# Mutating a nanobody against ICEBs1 excisionase

The surface this nanobody covers is a group of helices and their neighbouring loops, where hydrophobic side chains lie among charged ones. It belongs to the ICEBs1 excisionase of Oceanobacillus oncorhynchi.

Target sequence: MTNSKEFLDRDDVMQILDCSRNKAYTIIRDLNKEMEDEGYYVVQGKVNRKKFEDKFVYHGSKAKLETV

Starting binder: QVQLQESGGGLVQPGGSLRLSCSASGSISSIYLMGWYRQALGKQRELVANIFIPGITFYIDSVKGRFTISRDNAKNMVYLQMNSLKPEDTAVYFCNASQLVDADSIDIEDYWGQGTQVTVSS

Backbone model:
């Protein structure tokens, strides 16, 4: 079972990405919509840290697949 | 358009040190993250370390305490200091930059360098 680690609030997102307040709210809203569409729990006004990291930190770890 | 150029790879003995450098040029204004990935022969590319504009860093567990990522925002440079190198650190190391594409989406564009070989002899 994976433990829930932490949630990031607007100020956390602003600091990490060096972005505006409005951009941080847009990011939280859009990632939480994705989480809800996938059936996951969300906390109002915050974003799941793993979801944020998968989007903004670990996205480049996806392998380019050669199928042929 | 972002161009990345790595330097600083080489051959070292176990326990040795290397410092990788990466310069970014071009349309760099919305780069929010720079970092290093590595790919060993026959393996998939893996993250090593990332650094955000404010200096917040992420490391994979296997390099924590041995590798240090830093950036010089004025020069658009990112560095990876690699200490206490082990044979399992042998790989091609790629510089990466991640850019926010536009103001009304959360889409990201990635740019990659050509890679620099790091070899730690056994």
């Amino acid at each position: 079972m994976t433990n829930s680690k932490e949630f990031l609030d607007r100020d956390d997102v602003m600091q990490i990405l060096d972005c505006s307040r409005n951009k941080a709210y847009t990011i939280i809203r859009d990632l939480n919509k994705e989480m809800e569409d996938e059936g996951y729990y969300v906390v109002q006004g915050k974003v799941n840290r793993k979801k944020f990291e998968d989007k903004f930190v670990y996205h480049g770890s996806k392998a380019k697949l050669e199928t042929v | 358009q972002v161009q990345l150029q790595e330097s600083g790879g080489g051959l070292v003995q176990p326990g040795g040190s290397l410092r990788l450098s990466c310069s970014a040029s071009g349309s760099i204004s919305s780069i929010y993250l720079m970092g290093w990935y590595r790919q060993a022969l026959g393996k998939q590319r893996e993250l090593v370390a990332n650094i955000f504009i404010p200096g917040i860093t992420f490391y994979i567990d296997s390099v924590k305490g041995r590798f240090t990522i830093s950036r010089d925002n004025a020069k658009n440079m990112v560095y990876l200091q690699m200490n206490s190198l082990k044979p399992e650190d042998t790989a091609v190391y790629f510089c990466n930059a991640s850019q926010l594409v536009d103001a009304d989406s959360i889409d990201i564009e990635d740019y990659w360098g050509q890679g620099t070989q790091v070899t730690v002899s056994s």

All structures and binding changes here are computed predictions, not laboratory measurements. Numbering is sequential along each chain, not an antibody scheme. Every mutation is in the binder, and each mutant is compared with the working design, the best so far.

## 1. Positions 58 and 110

Problem: Binder Phe58, in CDR2, rests on target Glu53 and Val57, while Asp110, in CDR3, hydrogen-bonds to target His59. Does Phe58His with Asp110Asn help or harm predicted binding?

Solution: Neither, really, so the starting design stays. His58 finds no steady partner, Asn110 still bonds to target His59, and the pose shifts. That bond apparently needs no negative charge.

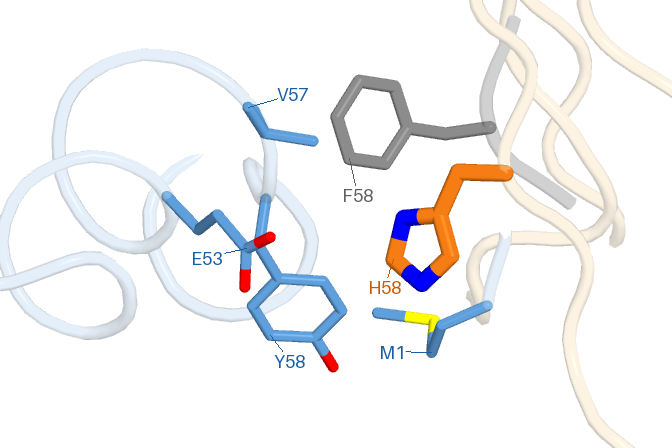
Phe58His near target Glu53, Val57 and Tyr58, with the old side chain gray, the new one orange and target residues blue. These views use one predicted model apiece and draw its polar contacts as dashes; some don't hold up in repeat predictions, and the text doesn't count them.

## 2. Position 32

Problem: Binder Tyr32, in CDR1, lies against target Leu17 and Phe56 and hydrogen-bonds to the latter's backbone. If the working design acquires Tyr32Phe, which way does predicted binding move?

Solution: Probably nowhere, and Tyr32 stays. Phenylalanine loses the bond but keeps the packing, suggesting that the ring matters more than the hydroxyl.

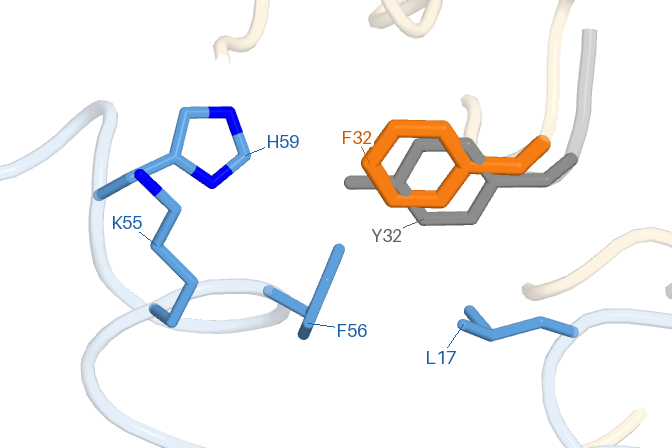
Tyr32Phe beside target Leu17 and Phe56.

## 3. Position 104

Problem: Binder Asp104, in CDR3, only grazes target Lys23. Before Asp104Gly goes on an order sheet, is it expected to hurt binding?

Solution: No, it is essentially neutral, and is not adopted. Glycine just brushes target Asp30. The aspartate probably contributes little.

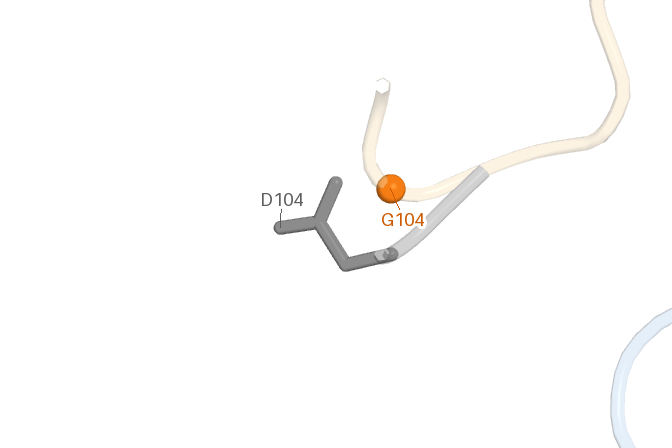
Asp104Gly, with no target residue close enough to draw.

## 4. Positions 32, 58 and 105

Problem: Binder Tyr32 and Phe58 both set rings against the target, and Ser105, in CDR3, makes a backbone hydrogen bond with target Lys23. Should a mutant with Tyr32Leu, Phe58Leu and Ser105Asn bind worse than the working design?

Solution: Yes, far worse by prediction, and it is dropped. No reliable pose emerges. Losing both rings may leave hydrophobic surface poorly covered, but no single mutation can be blamed.

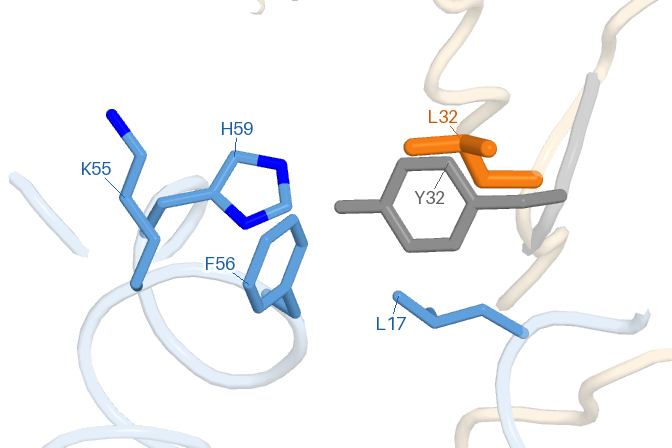
Tyr32Leu, laid onto the working design's pose, near target Leu17 and Phe56.

## 5. Position 106

Problem: Binder Ile106, in CDR3, nestles among target Ile27, Asp30, Leu31 and Lys55, bonding to Lys55 through the backbone. Does Ile106Gly help or harm?

Solution: It harms predicted binding, so Ile106 stays. The mutant has no dependable pose. Glycine probably both empties a hydrophobic site and loosens the loop.

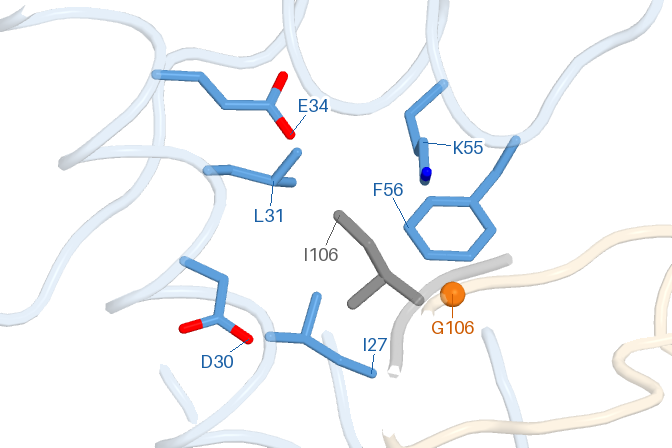
Ile106Gly among target Ile27, Asp30, Leu31 and Lys55.

## 6. Position 108

Problem: Binder Ile108, in CDR3, leans on target Lys55 and Phe56. Where would Ile108Tyr take binding?

Solution: The prediction stays flat, and Ile108 remains. Tyrosine also reaches target His59, but binder Tyr37 lets go of target Gly60, and binder Ile56 of target Ile16. Gains and losses may cancel.

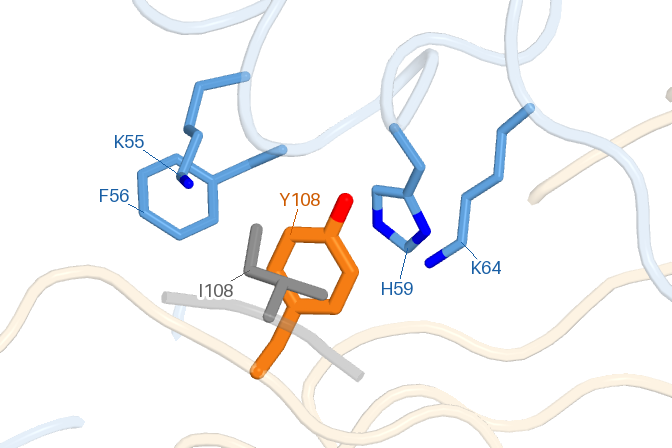
Ile108Tyr beside target Lys55, Phe56 and His59.

## 7. Position 58

Problem: Binder Phe58 sits against target Glu53 and Val57. Would ordering Phe58Tyr cost any predicted binding?

Solution: No, it actually helps, and this mutant becomes the working design. The ring keeps its packing while the new hydroxyl bonds to target Glu53. A donor beside a carboxylate plausibly explains the gain, despite some contacts lost elsewhere.

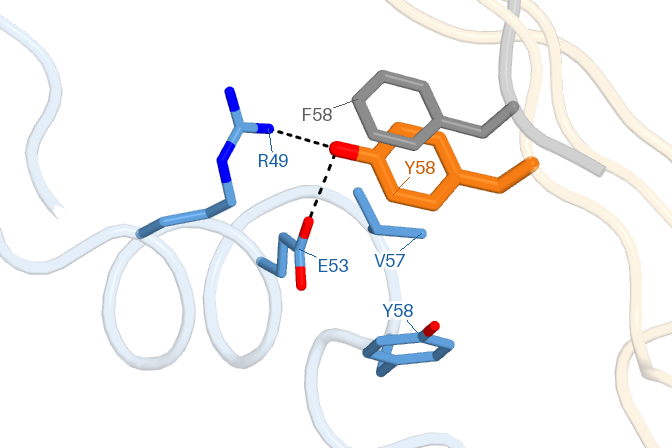
Phe58Tyr beside target Glu53 and Val57.

## 8. Position 50

Problem: Binder Asn50, in CDR2, hydrogen-bonds to the backbone of target Val57. Should the Asn50Ile mutant bind worse than the working design?

Solution: Yes, it is predicted to, so Asn50 stays. Isoleucine hardly meets Val57, and binder Tyr58 loses its bond to target Glu53. A hydrocarbon side chain cannot satisfy a backbone polar group, and probably unsettles its neighbours too.

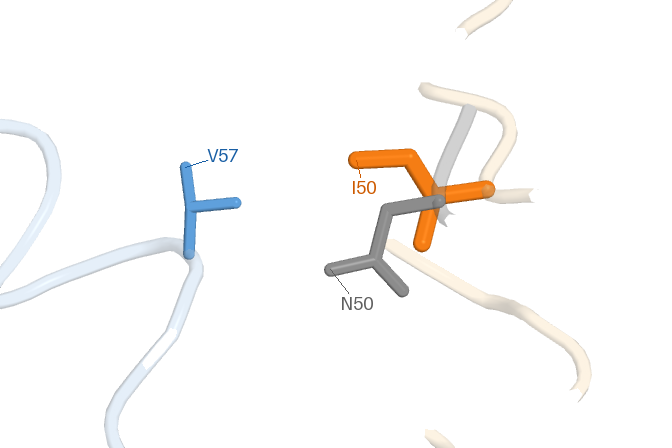
Asn50Ile next to target Val57.

## 9. Positions 105 and 107

Problem: In the binder's CDR3, Ser105 has a backbone bond with target Lys23, and Asp107 skims target Lys55. Is Ser105Tyr with Asp107Tyr a help or a harm?

Solution: A harm, the prediction says, and both are discarded. Neither ring settles onto the target, and backbone bonds from binder residues 102, 105 and 106 to the two lysines disappear. The added bulk may distort the loop.

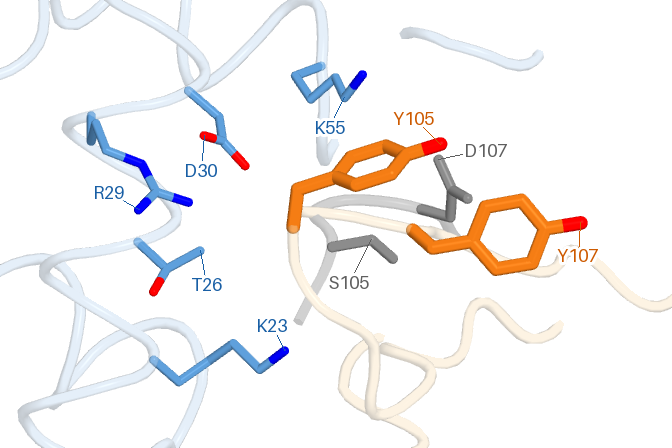
Ser105Tyr and Asp107Tyr near target Lys23, Thr26, Asp30 and Lys55.

## 10. Positions 32 and 103

Problem: Binder Tyr32 covers target Leu17 and Phe56, while Ala103, in CDR3, lightly touches target Lys23 and Thr26. Suppose the working design acquires Tyr32Met and Ala103Leu: which way does binding go?

Solution: Steeply downward in the prediction, with no trustworthy pose, so neither is kept. Flexible methionine may be a poor substitute for a flat ring, though Leu103 could share the blame.

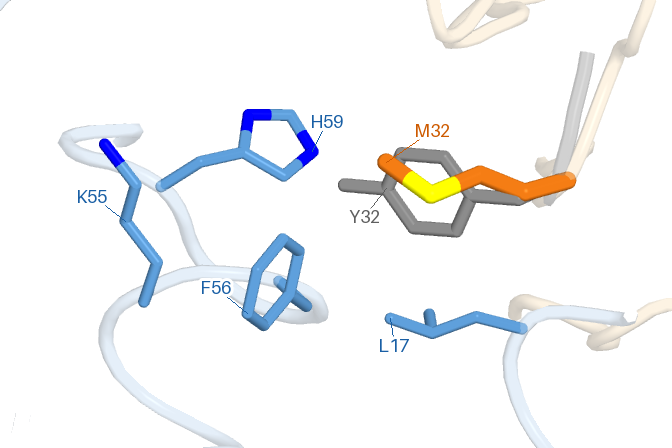
Tyr32Met, placed in the working design's pose, near target Leu17 and Phe56.

## 11. Positions 30, 100 and 103

Problem: Binder Ser30, in CDR1, has no steady target contact. In CDR3, Leu100 lies on target Lys23 and Phe56, and Ala103 grazes target Lys23 and Thr26. Do Ser30Gly, Leu100Phe and Ala103Glu together hurt binding?

Solution: No, they are predicted to help, and all enter the working design. Gly30 stays out of contact, Phe100 extends to target Ile27, and Glu103 bonds to target Ser20 and, through the backbone, Lys23. Fuller packing and new polar contacts could both contribute.

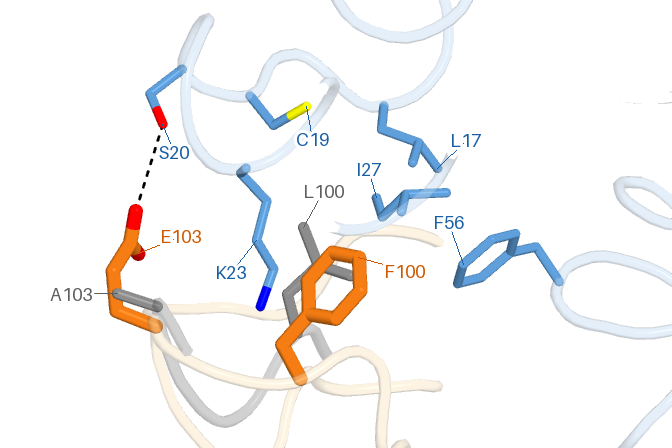
Leu100Phe and Ala103Glu with target Ser20, Lys23, Ile27 and Phe56.

## 12. Position 103

Problem: Binder Glu103 now bonds to target Ser20 and Lys23. Should the Glu103Ile mutant bind worse?

Solution: Yes, worse than the working design by prediction, so Glu103 stays. The backbone bond survives, but the Ser20 bond goes and binder Phe100 slips off target Ile27. This spot seems to suit a polar side chain better than a branched hydrophobic one.

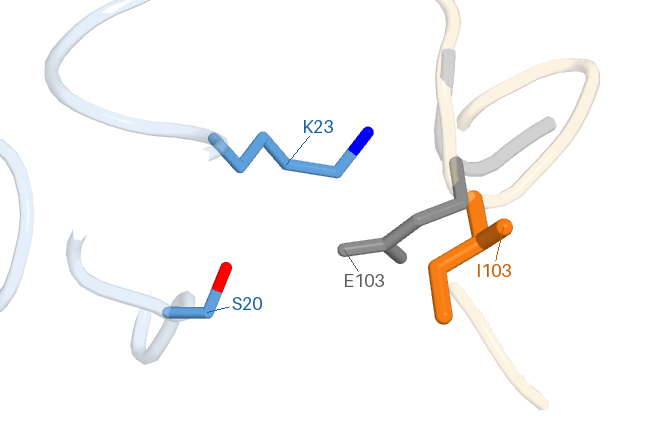
Glu103Ile beside target Ser20 and Lys23.

## 13. Positions 32 and 107

Problem: Binder Tyr32 rests on target Leu17 and Phe56, and Asp107 is only just in reach of target Lys55. Does Tyr32Arg with Asp107Ser help or harm?

Solution: It harms predicted binding greatly and is set aside. No convincing pose forms. A charge against hydrophobic residues is the likelier cause, although it is not tested alone.

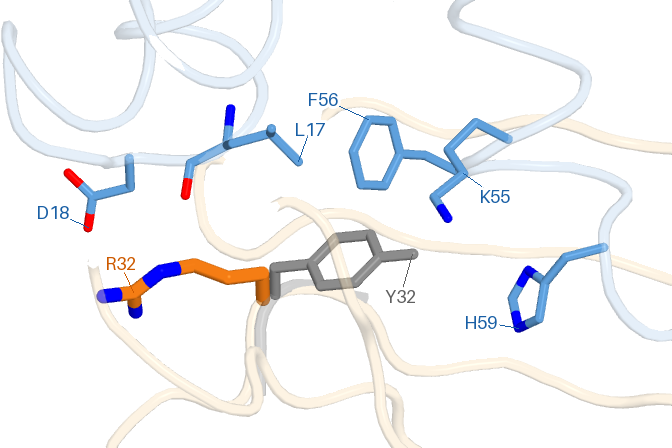
Tyr32Arg near target Leu17 and Phe56.

## 14. Positions 32, 100 and 105

Problem: Binder Tyr32 and Phe100 share target Phe56, with Phe100 also touching target Lys23 and Ile27. Binder Ser105 has its backbone bond with Lys23. Which way would Tyr32Phe, Phe100Tyr and Ser105Thr move binding?

Solution: Downward, most likely, so the working design stands. Phe32 keeps its packing and Thr105 its bond, but Tyr100 holds only Lys23, and binder Glu103 releases target Ser20. Since Tyr32Phe was neutral earlier, suspicion falls mainly on the hydroxyl added at position 100, in hydrophobic surroundings.

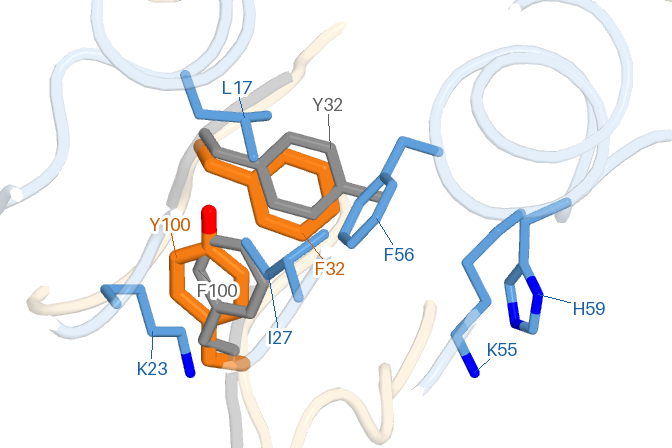
Phe100Tyr and Tyr32Phe with target Leu17, Lys23, Ile27 and Phe56.

## 15. Positions 52 and 98

Problem: Binder Phe52, in CDR2, contacts target Ile16, Leu17 and Val57, and Ser98, in CDR3, hydrogen-bonds to target His59. Would ordering Phe52Leu with Ser98Thr hurt binding?

Solution: No, the pair is predicted to help and joins the working design. Thr98 keeps the bond and adds packing against His59, while Leu52 only brushes target Ile16 and Leu17. Threonine's extra methyl may contribute, but the two effects are not separated, and the contacts show no advantage for leucine.

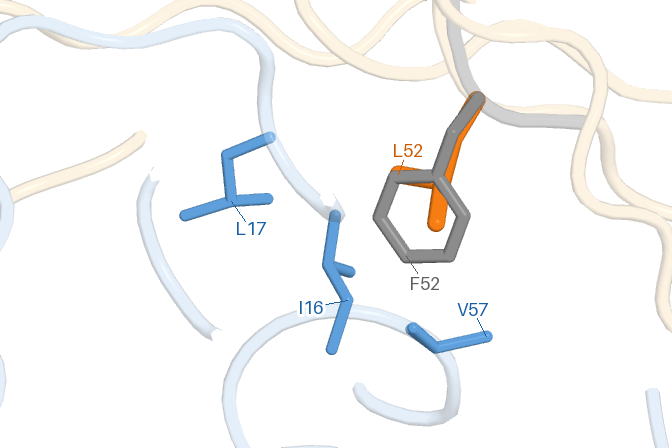
Phe52Leu near target Ile16, Leu17 and Val57.

## 16. Position 58

Problem: Binder Tyr58 bonds to target Glu53 and lies against it, Val57 and the target's own Tyr58. Should the reversal Tyr58Phe bind worse?

Solution: No, it is predicted to bind about the same, and tyrosine stays. Phenylalanine loses Glu53 but keeps the remaining packing. The hydroxyl's earlier benefit therefore seems to depend on the rest of the design.

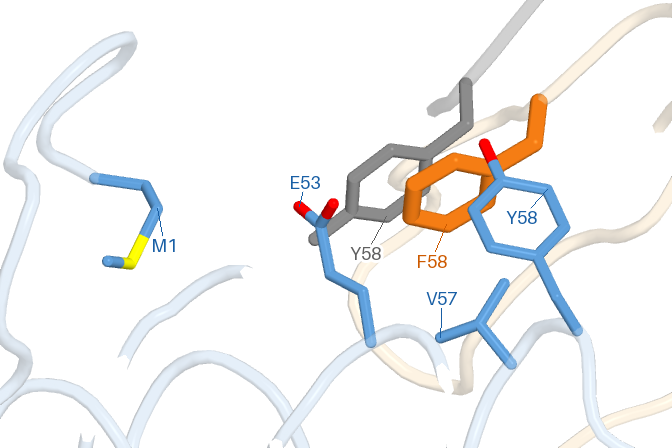
Tyr58Phe beside target Glu53, Val57 and Tyr58.

## 17. Position 54

Problem: Binder Pro54, in CDR2, touches target Ile16 and Asp18. Does Pro54Arg help or harm?

Solution: Neither, in the prediction, so Pro54 remains. Arginine forms a salt bridge with Asp18 and reaches target Gln15, but leaves Ile16, and CDR3 loses some hydrophobic contact. A salt bridge at an edge, competing with water, may only offset those losses.

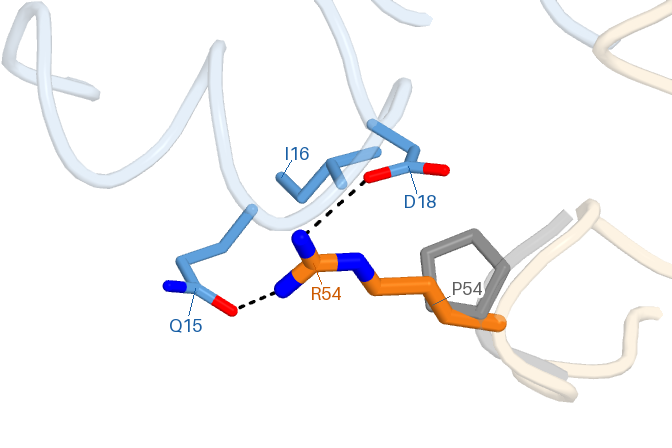
Pro54Arg with target Gln15, Ile16 and Asp18.

## 18. Positions 32 and 100

Problem: Binder Tyr32 and Phe100 both lie on target Leu17 and Phe56, and Phe100 also meets target Lys23 and Ile27. With Tyr32Arg and Phe100Tyr, where does binding head?

Solution: Far downward, by prediction, and the mutant is dropped. It has no reliable pose. Both mutations bring polar groups to the same hydrophobic patch, which plausibly explains the loss.

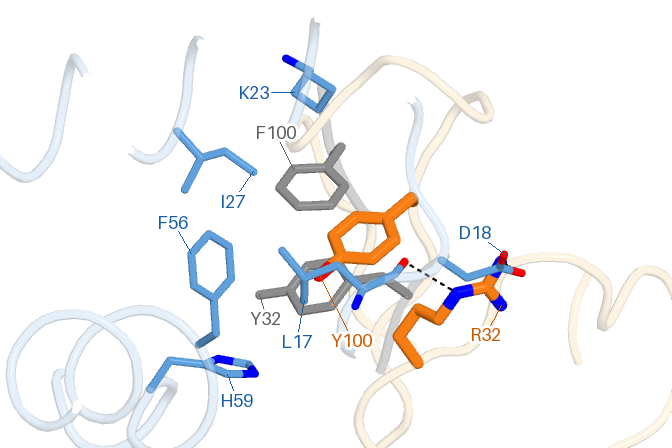
Phe100Tyr and Tyr32Arg, laid onto the working design's pose, near target Leu17, Ile27 and Phe56.

## What this target wants

The best design is mutant 15, carrying Ser30Gly, Phe52Leu, Phe58Tyr, Ser98Thr, Leu100Phe and Ala103Glu. It is predicted to bind far better than the start, with moderate confidence in the modelled interface.

Final binder: QVQLQESGGGLVQPGGSLRLSCSASGSISGIYLMGWYRQALGKQRELVANILIPGITYYIDSVKGRFTISRDNAKNMVYLQMNSLKPEDTAVYFCNATQFVDEDSIDIEDYWGQGTQVTVSS

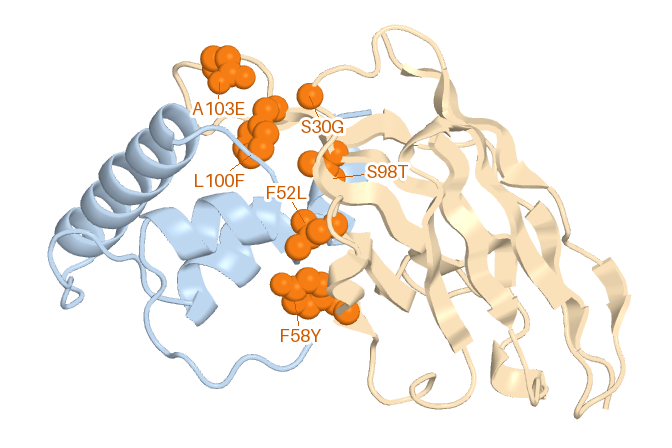
The final complex, with the target pale blue, the binder pale orange and side chains that differ from the start as orange spheres.

The predictions favor hydrophobic cover for target Leu17, Ile27 and Phe56, supplied by an aromatic ring at binder position 32, phenylalanine at 100 and isoleucine at 106. Every mutant without a ring at 32 fares far worse, though each carries other mutations too.

Around that patch, they favor binder Asn50 against the backbone of target Val57, tyrosine or phenylalanine at 58, hydrogen-bonding side chains at 98 and 110 for target His59, and a CDR3 backbone able to reach target Lys23. Glutamate does better than isoleucine at 103, although its Ser20 bond is not among the final model's main contacts. Binder positions 54, 104 and 108 tolerate the changes tried.

The predictions argue against glycine at 106, isoleucine at 50, paired bulky rings at 105 and 107 and, probably, charge at 32 or a hydroxyl on the ring at 100.